Biochemist: The target is a DUF3791 domain-containing protein from Bacteroidales, with this sequence: MNSDILRDKAEYLMSLISHFAERNGLSVPQAYRYVKRYGGICLVDEHYDIMHTLSFTDALGSMTMYMKRQGGAVG

The starting design is an 87-residue minibinder: MKKKSPVERLEEFLKKLVYDDDDDDDDEDDEEKDRRIFLKMGKKMGEIIEEMTEKQIKELLKVLKKYMSPELAEMIIDLILWLKKRA

The two are predicted to dock like this:
């Protein structure tokens, strides 16, 4: 496995979770559990190639909206 | 030069992160500290996943708890293992 891609994906995902937590007044563990439950982790893993080309704000907004469509209430 | 193990490199990184935290901000709350540690750990994830087995990663939990909240440590391990299984 190419660790450069995995490193970039992991760092990107952690940045998204951290900023989601800050934006919504959640602790990082609370944000992680929410993002995992409502499909945000899988979204990023599966669509990394497209998502990381967006602005960070657009990517964060897209993940937030997706999770709301999956039944989440945050955002 | 001498190569350090993945665990040794991670613990050295965490010590530097903790020392940096102690220098200027006695008022940083636990959530701000956890967020900063979490972001910094993101930079090390690829190395951990590539160089450590799942067993070693689970054992890393004890090391992480020395430097961060137990809840954050458990979350980071859960995320690392998830990423490793998909790699």
């Amino acid at each position: 496995m190419n660790s450069d891609i995995l490193r970039d994906k992991a760092e990107y995902l952690m940045s998204l979770i951290s900023h989601f937590a800050e934006r919504n007044g959640l602790s990082v563990p609370q944000a992680y559990r929410y993002v995992k439950r409502y499909g945000g982790i899988c979204l990023v893993d599966e669509h990394y190639d497209i998502m990381h080309t967006l602005s960070f704000t657009d990517a964060l907004g897209s993940m937030t909206m997706y999770m709301k469509r999956q039944g989440g209430a945050v955002g | 030069m001498k190569k350090k193990s993945p665990v040794e490199r991670l613990e050295e990184f965490l010590k530097k992160l903790v020392y940096d935290d102690d220098d200027d901000d006695d008022d940083e709350d636990d959530e701000e500290k956890d967020r900063r540690i979490f972001l910094k750990m993101g930079k090390k994830m690829g190395e951990i996943i590539e160089e450590m087995t799942e067993k070693q990663i689970k054992e890393l939990l004890k090391v992480l708890k020395k430097y961060m909240s137990p809840e954050l440590a458990e979350m980071i391990i859960d995320l690392i293992l998830w990423l490793k299984k998909r790699a």

How does it sit on the target?

Structural biologist: Mainly through two helices. On binder helix 2, Arg35 lies against target Ser18, Glu22 and Val28, binder Phe38 and Met45 meet target Met14, and binder Ile49 and Glu50 reach target Leu6 and Ser3. On helix 4, binder Met75 covers target Val28, Pro29 and Tyr32, while binder Asp78 and Arg86 form salt bridges with target Lys36 and Asp45. All structures and binding effects here are computed predictions, not experimental findings.

Biochemist: With that design as our reference, is predicted binding preserved, improved or reduced following L72Y and M75Y?

Structural biologist: Reduced. Binder Tyr72 rests on target Val28 and Pro29, which leucine only grazes, but binder Tyr75 loses methionine's contact with that proline. Either substitution could be responsible.

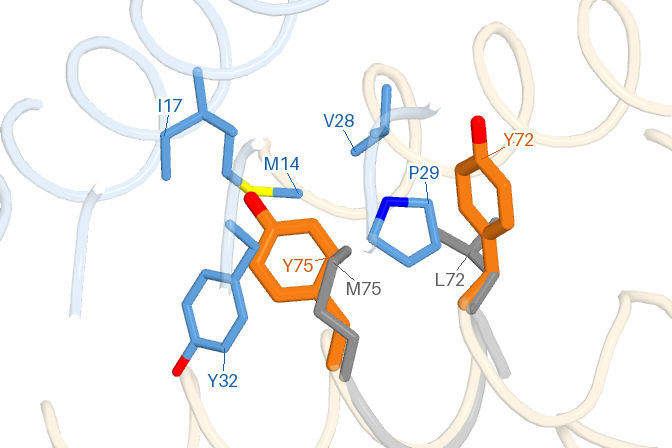
M75Y and L72Y, with old side chains gray, new ones orange, and target residues including Val28, Pro29 and Tyr32 blue. Each close-up shows one of several predicted models, with close polar atoms joined by dashes; only those that persist from model to model count as bonds in the text.

Biochemist: Briefly, what is the expected binding consequence of M45P with G46E?

Structural biologist: A steep decline. Binder Met45 normally covers target Ala10 and Met14, and the variant cannot be placed reliably. Proline probably distorts helix 2, and glutamate may crowd the space near target Ser3 and Arg7.

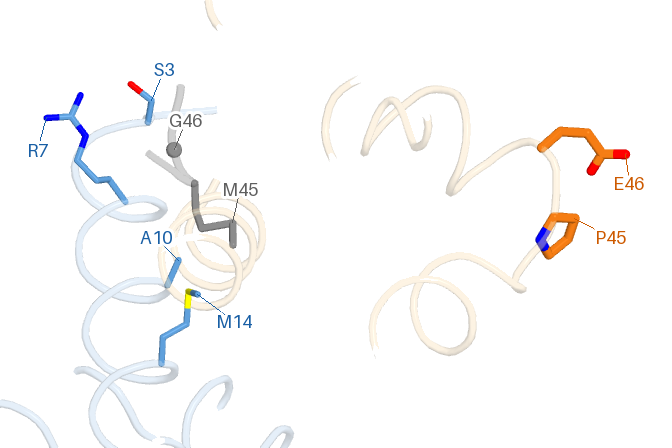
M45P and G46E laid onto the earlier design's pose, beside target Ser3, Arg7, Ala10 and Met14.

Biochemist: Do R35M and M45R disrupt the modelled association?

Structural biologist: Yes, severely. Binder Met35 reaches target Met14 but gives up arginine's contacts with Ser18, Glu22 and Val28. Binder Arg45 finds no steady partner, perhaps because a charge suits methionine's nonpolar patch poorly.

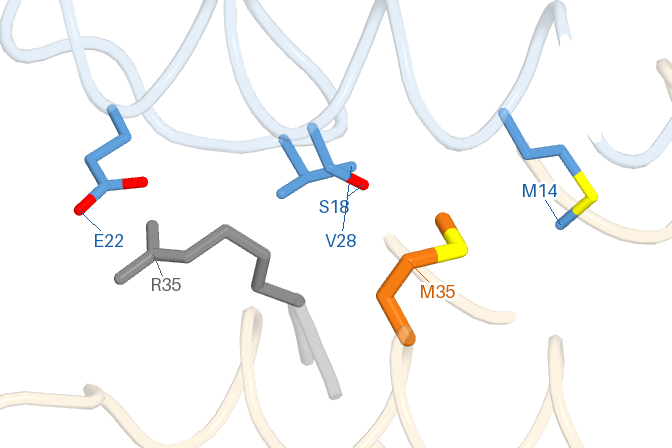
R35M with target Met14, Ser18, Glu22 and Val28.

Biochemist: Is predicted binding preserved, improved or reduced with M41Y and M75W?

Structural biologist: Greatly reduced, and no dependable arrangement emerges. Binder Met41 only brushes target Met14, while binder Met75 fits against target Val28, Pro29 and Tyr32. Bulky rings may not fit where these flexible chains do.

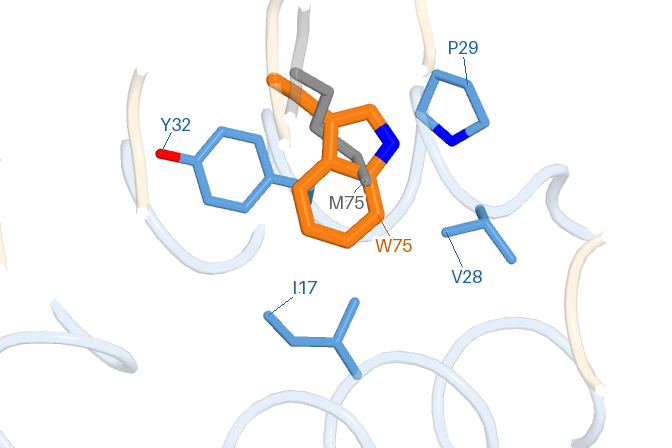
M75W with target Ile17, Val28, Pro29 and Tyr32.

Biochemist: Describe the predicted effect of R35F with I49Y.

Structural biologist: Decline. Binder Phe35 keeps target Ser18 and Glu22 but loses Val28, while binder Tyr49 meets target Leu6 just as isoleucine does. Binder Met45 also comes away from target Ala10 and Met14, which may contribute.

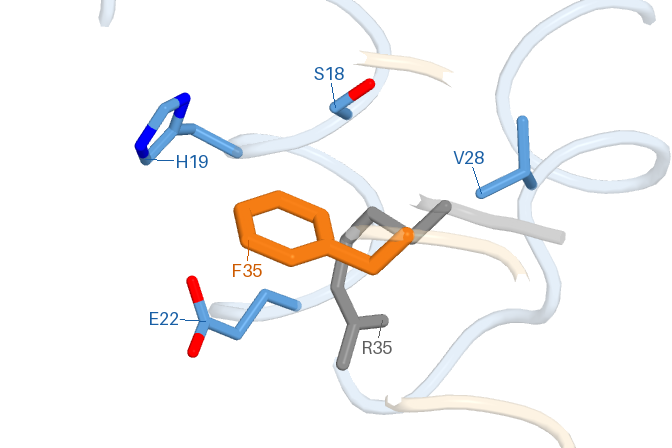
R35F with target Ser18, His19, Glu22 and Val28.

Biochemist: Are E71M and L72K expected to disrupt association?

Structural biologist: Yes, badly, leaving the binder's placement uncertain. In the reference, binder Glu71 touches target Pro29, and binder Leu72 lies near target Val28 and Pro29. Burying lysine's charge by that nonpolar pair could be costly.

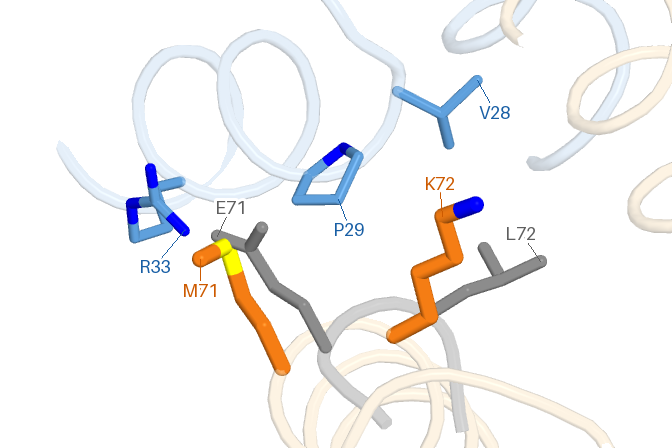
E71M and L72K with target Val28, Pro29 and Arg33.

Biochemist: Does computed binding hold, rise or fall with R35F and L83V?

Structural biologist: It falls. Binder Phe35 loses target Ser18 this time, while binder Val83 keeps target Ala10 and adds Leu6. Both R35F variants do worse, suggesting that this partly polar site prefers arginine.

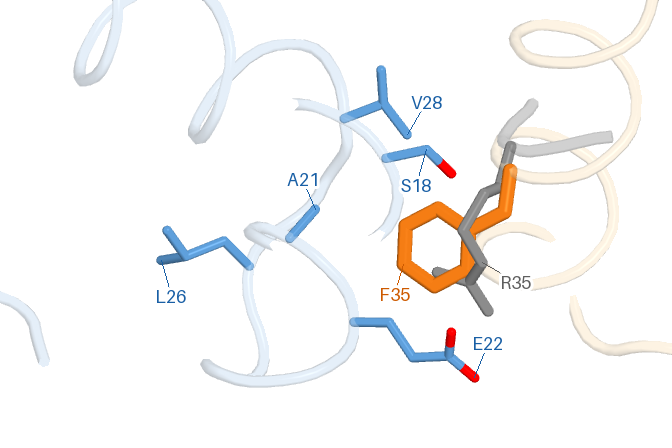
R35F among target Ser18, Ala21, Glu22, Leu26 and Val28.

Biochemist: What is predicted for F38M with E71W?

Structural biologist: Decline. Binder Met38 retains target Met14 and Val28 but loses Ile17, and binder Trp71 meets only target Pro29, as glutamate does. New contacts appear elsewhere, so the contacts don't clearly explain the result.

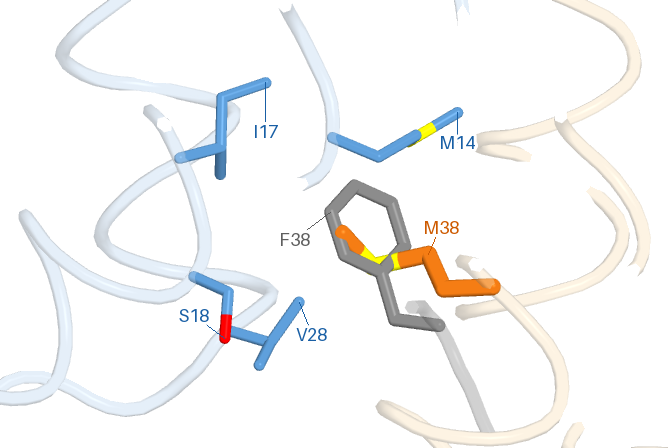
F38M with target Met14, Ile17, Ser18 and Val28.

Biochemist: Do M41L and L72Y disrupt the modelled association?

Structural biologist: No, they promote it, and this variant becomes the reference. Binder Leu41, like methionine, only skims target Met14, but binder Tyr72 settles onto target Val28 and Pro29. Binder Arg35 gains a salt bridge with target Glu22, and binder Lys43 a backbone hydrogen bond to target Glu11. The earlier decline with L72Y may therefore reflect M75Y, though neither substitution here is tested alone.

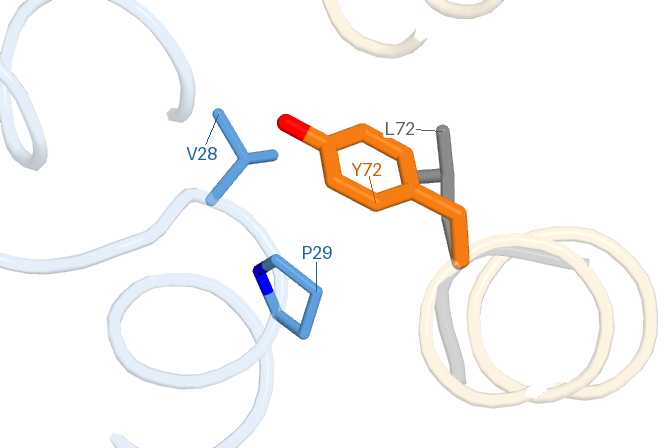
L72Y with target Val28 and Pro29.

Biochemist: Against that reference, is predicted binding preserved, improved or reduced following R35N and D78I?

Structural biologist: Sharply reduced, with no trustworthy placement. Asparagine is shorter than arginine and lacks the charge that pairs with target Glu22. Isoleucine can replace neither binder Asp78's hydrogen bond to target Tyr32 nor its salt bridge with Lys36.

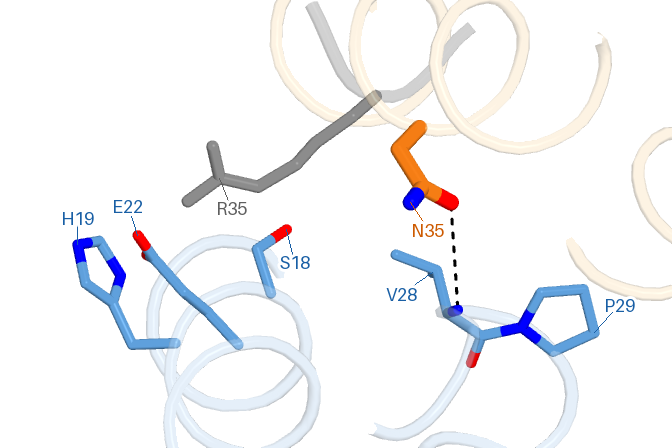
R35N with target residues including Ser18, Glu22 and Val28.

Biochemist: What is the prediction for L39T with G42H?

Structural biologist: Decline. Binder His42 lies against target Glu11 and Met14, which glycine hardly reaches, and hydrogen-bonds to the glutamate. However, binder Thr39 loses leucine's contact with target Ser18, and the bridge from binder Arg35 to target Glu22 disappears. The losses apparently outweigh the gains.

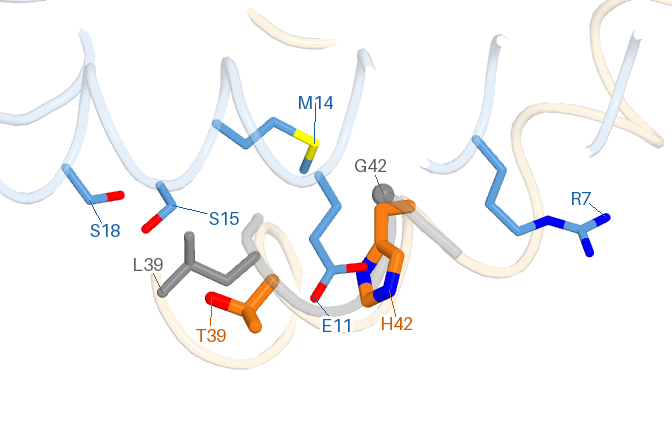
G42H and L39T with target residues including Glu11, Met14 and Ser18.

Biochemist: Do R35Q and M45W disrupt the computed association?

Structural biologist: Yes, they weaken it. Binder Gln35 merely grazes target Ser18, without arginine's hydrogen bond or salt bridge. Binder Trp45 loses methionine's hold on target Ala10 and Met14, so being hydrophobic seems insufficient there.

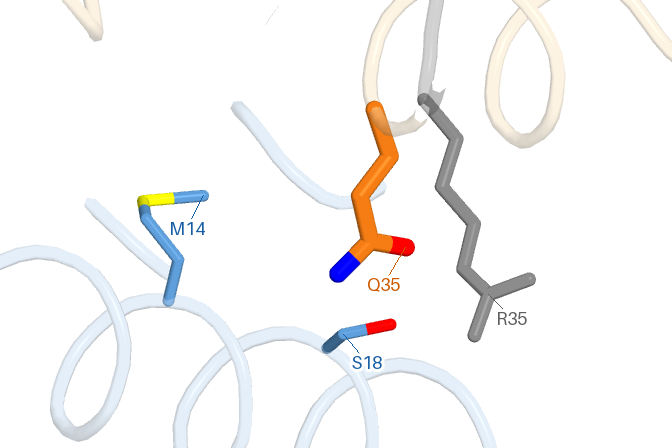
R35Q near target Met14 and Ser18, with the old binder laid onto the new pose.

Biochemist: Is expected binding preserved, improved or reduced with F38L and Y72F?

Structural biologist: Roughly preserved, so the reference stays. Binder Leu38 keeps target Met14 and trades Val28 for Ile17 and Ser18. Binder Phe72 still covers target Val28 and Pro29, suggesting that the ring matters more than tyrosine's hydroxyl.

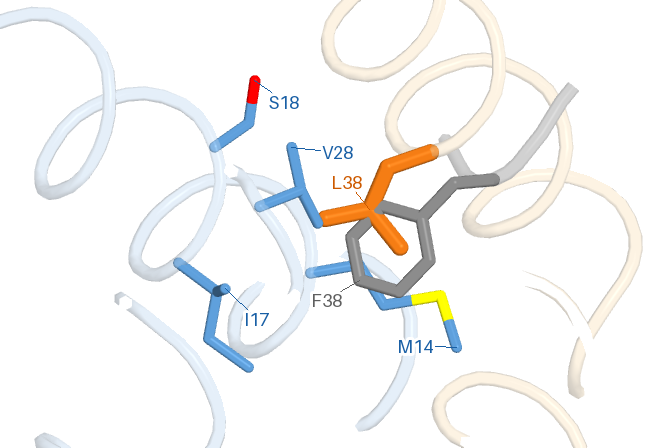
F38L with target Met14, Ile17, Ser18 and Val28.

Biochemist: Sum up the predicted consequence of F38V with D78W.

Structural biologist: A large decline. The smaller binder Val38 keeps target Met14 but misses Val28. Binder Trp78 spreads over target Tyr32, Lys36 and Ile41, but forfeits aspartate's hydrogen bond and salt bridge, which extra bulk probably cannot replace.

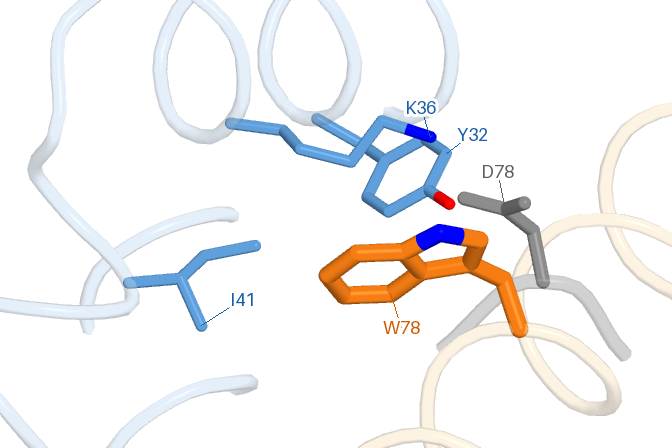
D78W with target Tyr32, Lys36 and Ile41.

Biochemist: Are E50G and M75F predicted to disrupt association?

Structural biologist: Yes, it weakens. Binder Gly50 loses glutamate's hydrogen bond to the backbone of target Ser3, and may also loosen the helix. Binder Phe75 keeps methionine's partners, although nearby binder Leu79 parts from target Met14.

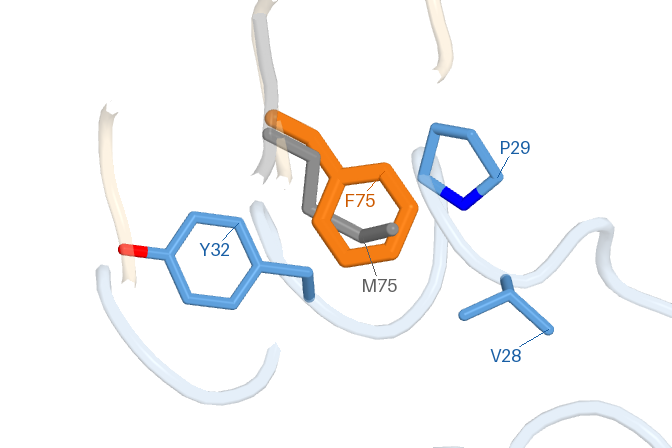
M75F with target Val28, Pro29 and Tyr32.

Biochemist: Does modelled binding hold, rise or fall following E71K and L83K?

Structural biologist: It falls a long way. Binder Lys71 loses glutamate's salt bridge with target Arg33. Binder Lys83, replacing a leucine that skims target Leu6 and Ala10, pairs with target Asp45 but also approaches target Lys9, where repulsion may count against it.

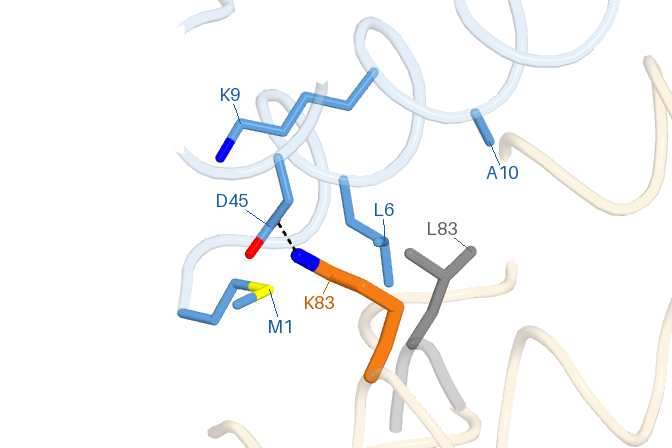
L83K with target residues including Leu6, Lys9 and Asp45.

Biochemist: Describe the computed binding consequence of M1S with K85R.

Structural biologist: Improvement. Both substitutions join the reference. Neither binder position touches the target steadily before or after, and binder Lys43 loses its backbone hydrogen bond to target Glu11, so the contacts don't explain the gain.

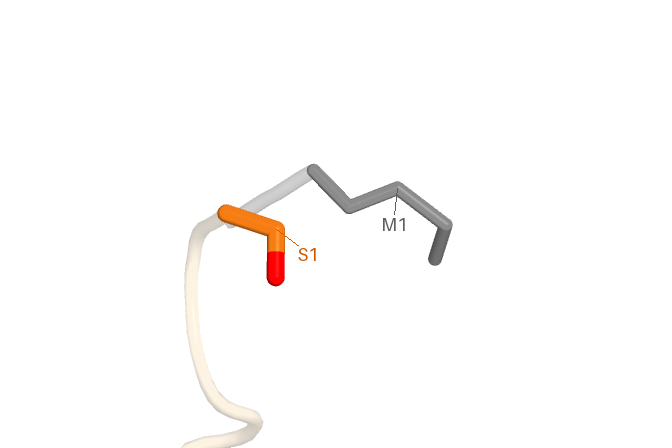
M1S, with the old binder laid onto the new pose and no target residue close enough to draw.

Biochemist: Do D78M and L83H disrupt the predicted association?

Structural biologist: Yes, strongly. Binder His83 sits more firmly on target Ala10 than leucine does, but binder Met78 scarcely reaches target Tyr32 and Lys36, losing aspartate's polar bonds. Every variant replacing binder Asp78 fares far worse, which suggests that it is an anchor.

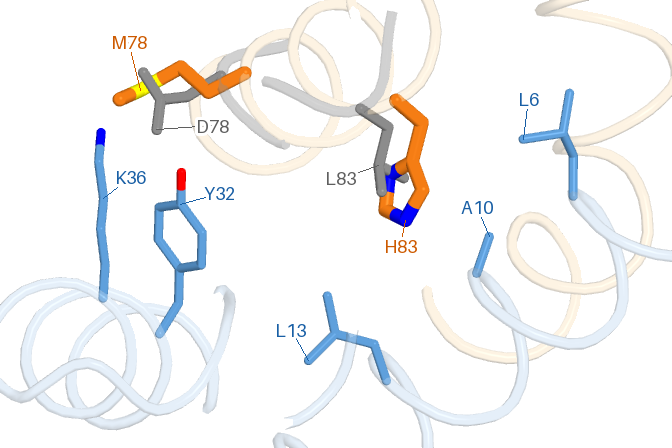
D78M and L83H with target residues including Ala10, Tyr32 and Lys36.

Biochemist: Is predicted binding preserved, improved or reduced following G46A and E71S?

Structural biologist: Improved, and both are carried forward. Binder Ala46 nestles against target Leu6 and Arg7, which glycine only brushes. Binder Ser71 keeps target Pro29 but loses the bridge to Arg33, while binder Glu31 gains a hydrogen bond to the backbone of target Val28. Alanine may fill a small gap and steady the helix, though its share of the gain is unknown.

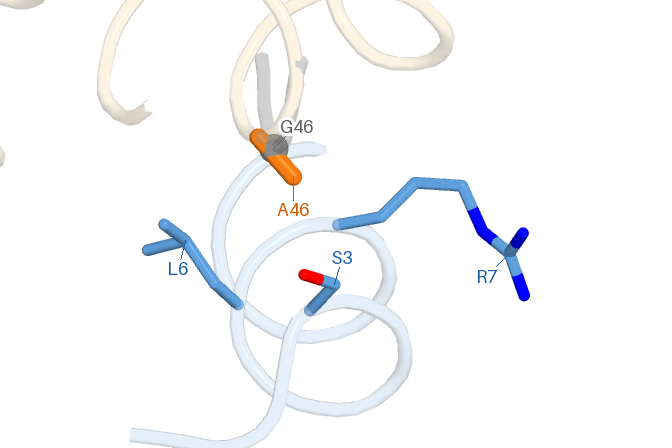
G46A with target Ser3, Leu6 and Arg7.

Biochemist: Which design is best overall?

Structural biologist: The one carrying M1S, M41L, G46A, E71S, L72Y and K85R. It has a confidently modelled interface and is predicted to bind far better than the start: SKKKSPVERLEEFLKKLVYDDDDDDDDEDDEEKDRRIFLKLGKKMAEIIEEMTEKQIKELLKVLKKYMSPSYAEMIIDLILWLKRRA

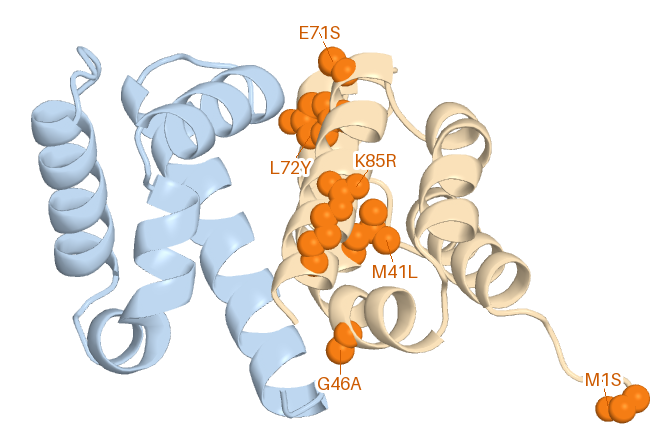
The whole final complex, with the target pale blue, the binder pale orange and side chains that differ from the start as orange spheres.

Biochemist: So what does this target want from a binder?

Structural biologist: The predictions favor a closely fitted nonpolar center with polar anchors around it, though paired substitutions make each preference an inference. On binder helix 2, they favor arginine at 35 by target Ser18 and Glu22, phenylalanine or perhaps leucine at 38 against target Met14, and methionine at 45 over target Ala10 and Met14. A small alanine suits binder position 46, and glutamate at 50 supplies a hydrogen bond to target Ser3.

On binder helix 4, they favor an aromatic ring at 72 over target Val28 and Pro29, flexible methionine at 75, and aspartate at 78 for target Tyr32 and Lys36. Serine is acceptable at binder position 71. Binder Leu79, Trp82 and Arg86 complete the surface, but no variant tests them.

The predictions argue against replacing binder Arg35, Met45 or Asp78, putting rings at binder position 75, introducing proline into helix 2, or placing lysine at binder positions 71, 72 or 83. Added bulk seems a poor trade whenever it costs a well-placed polar anchor.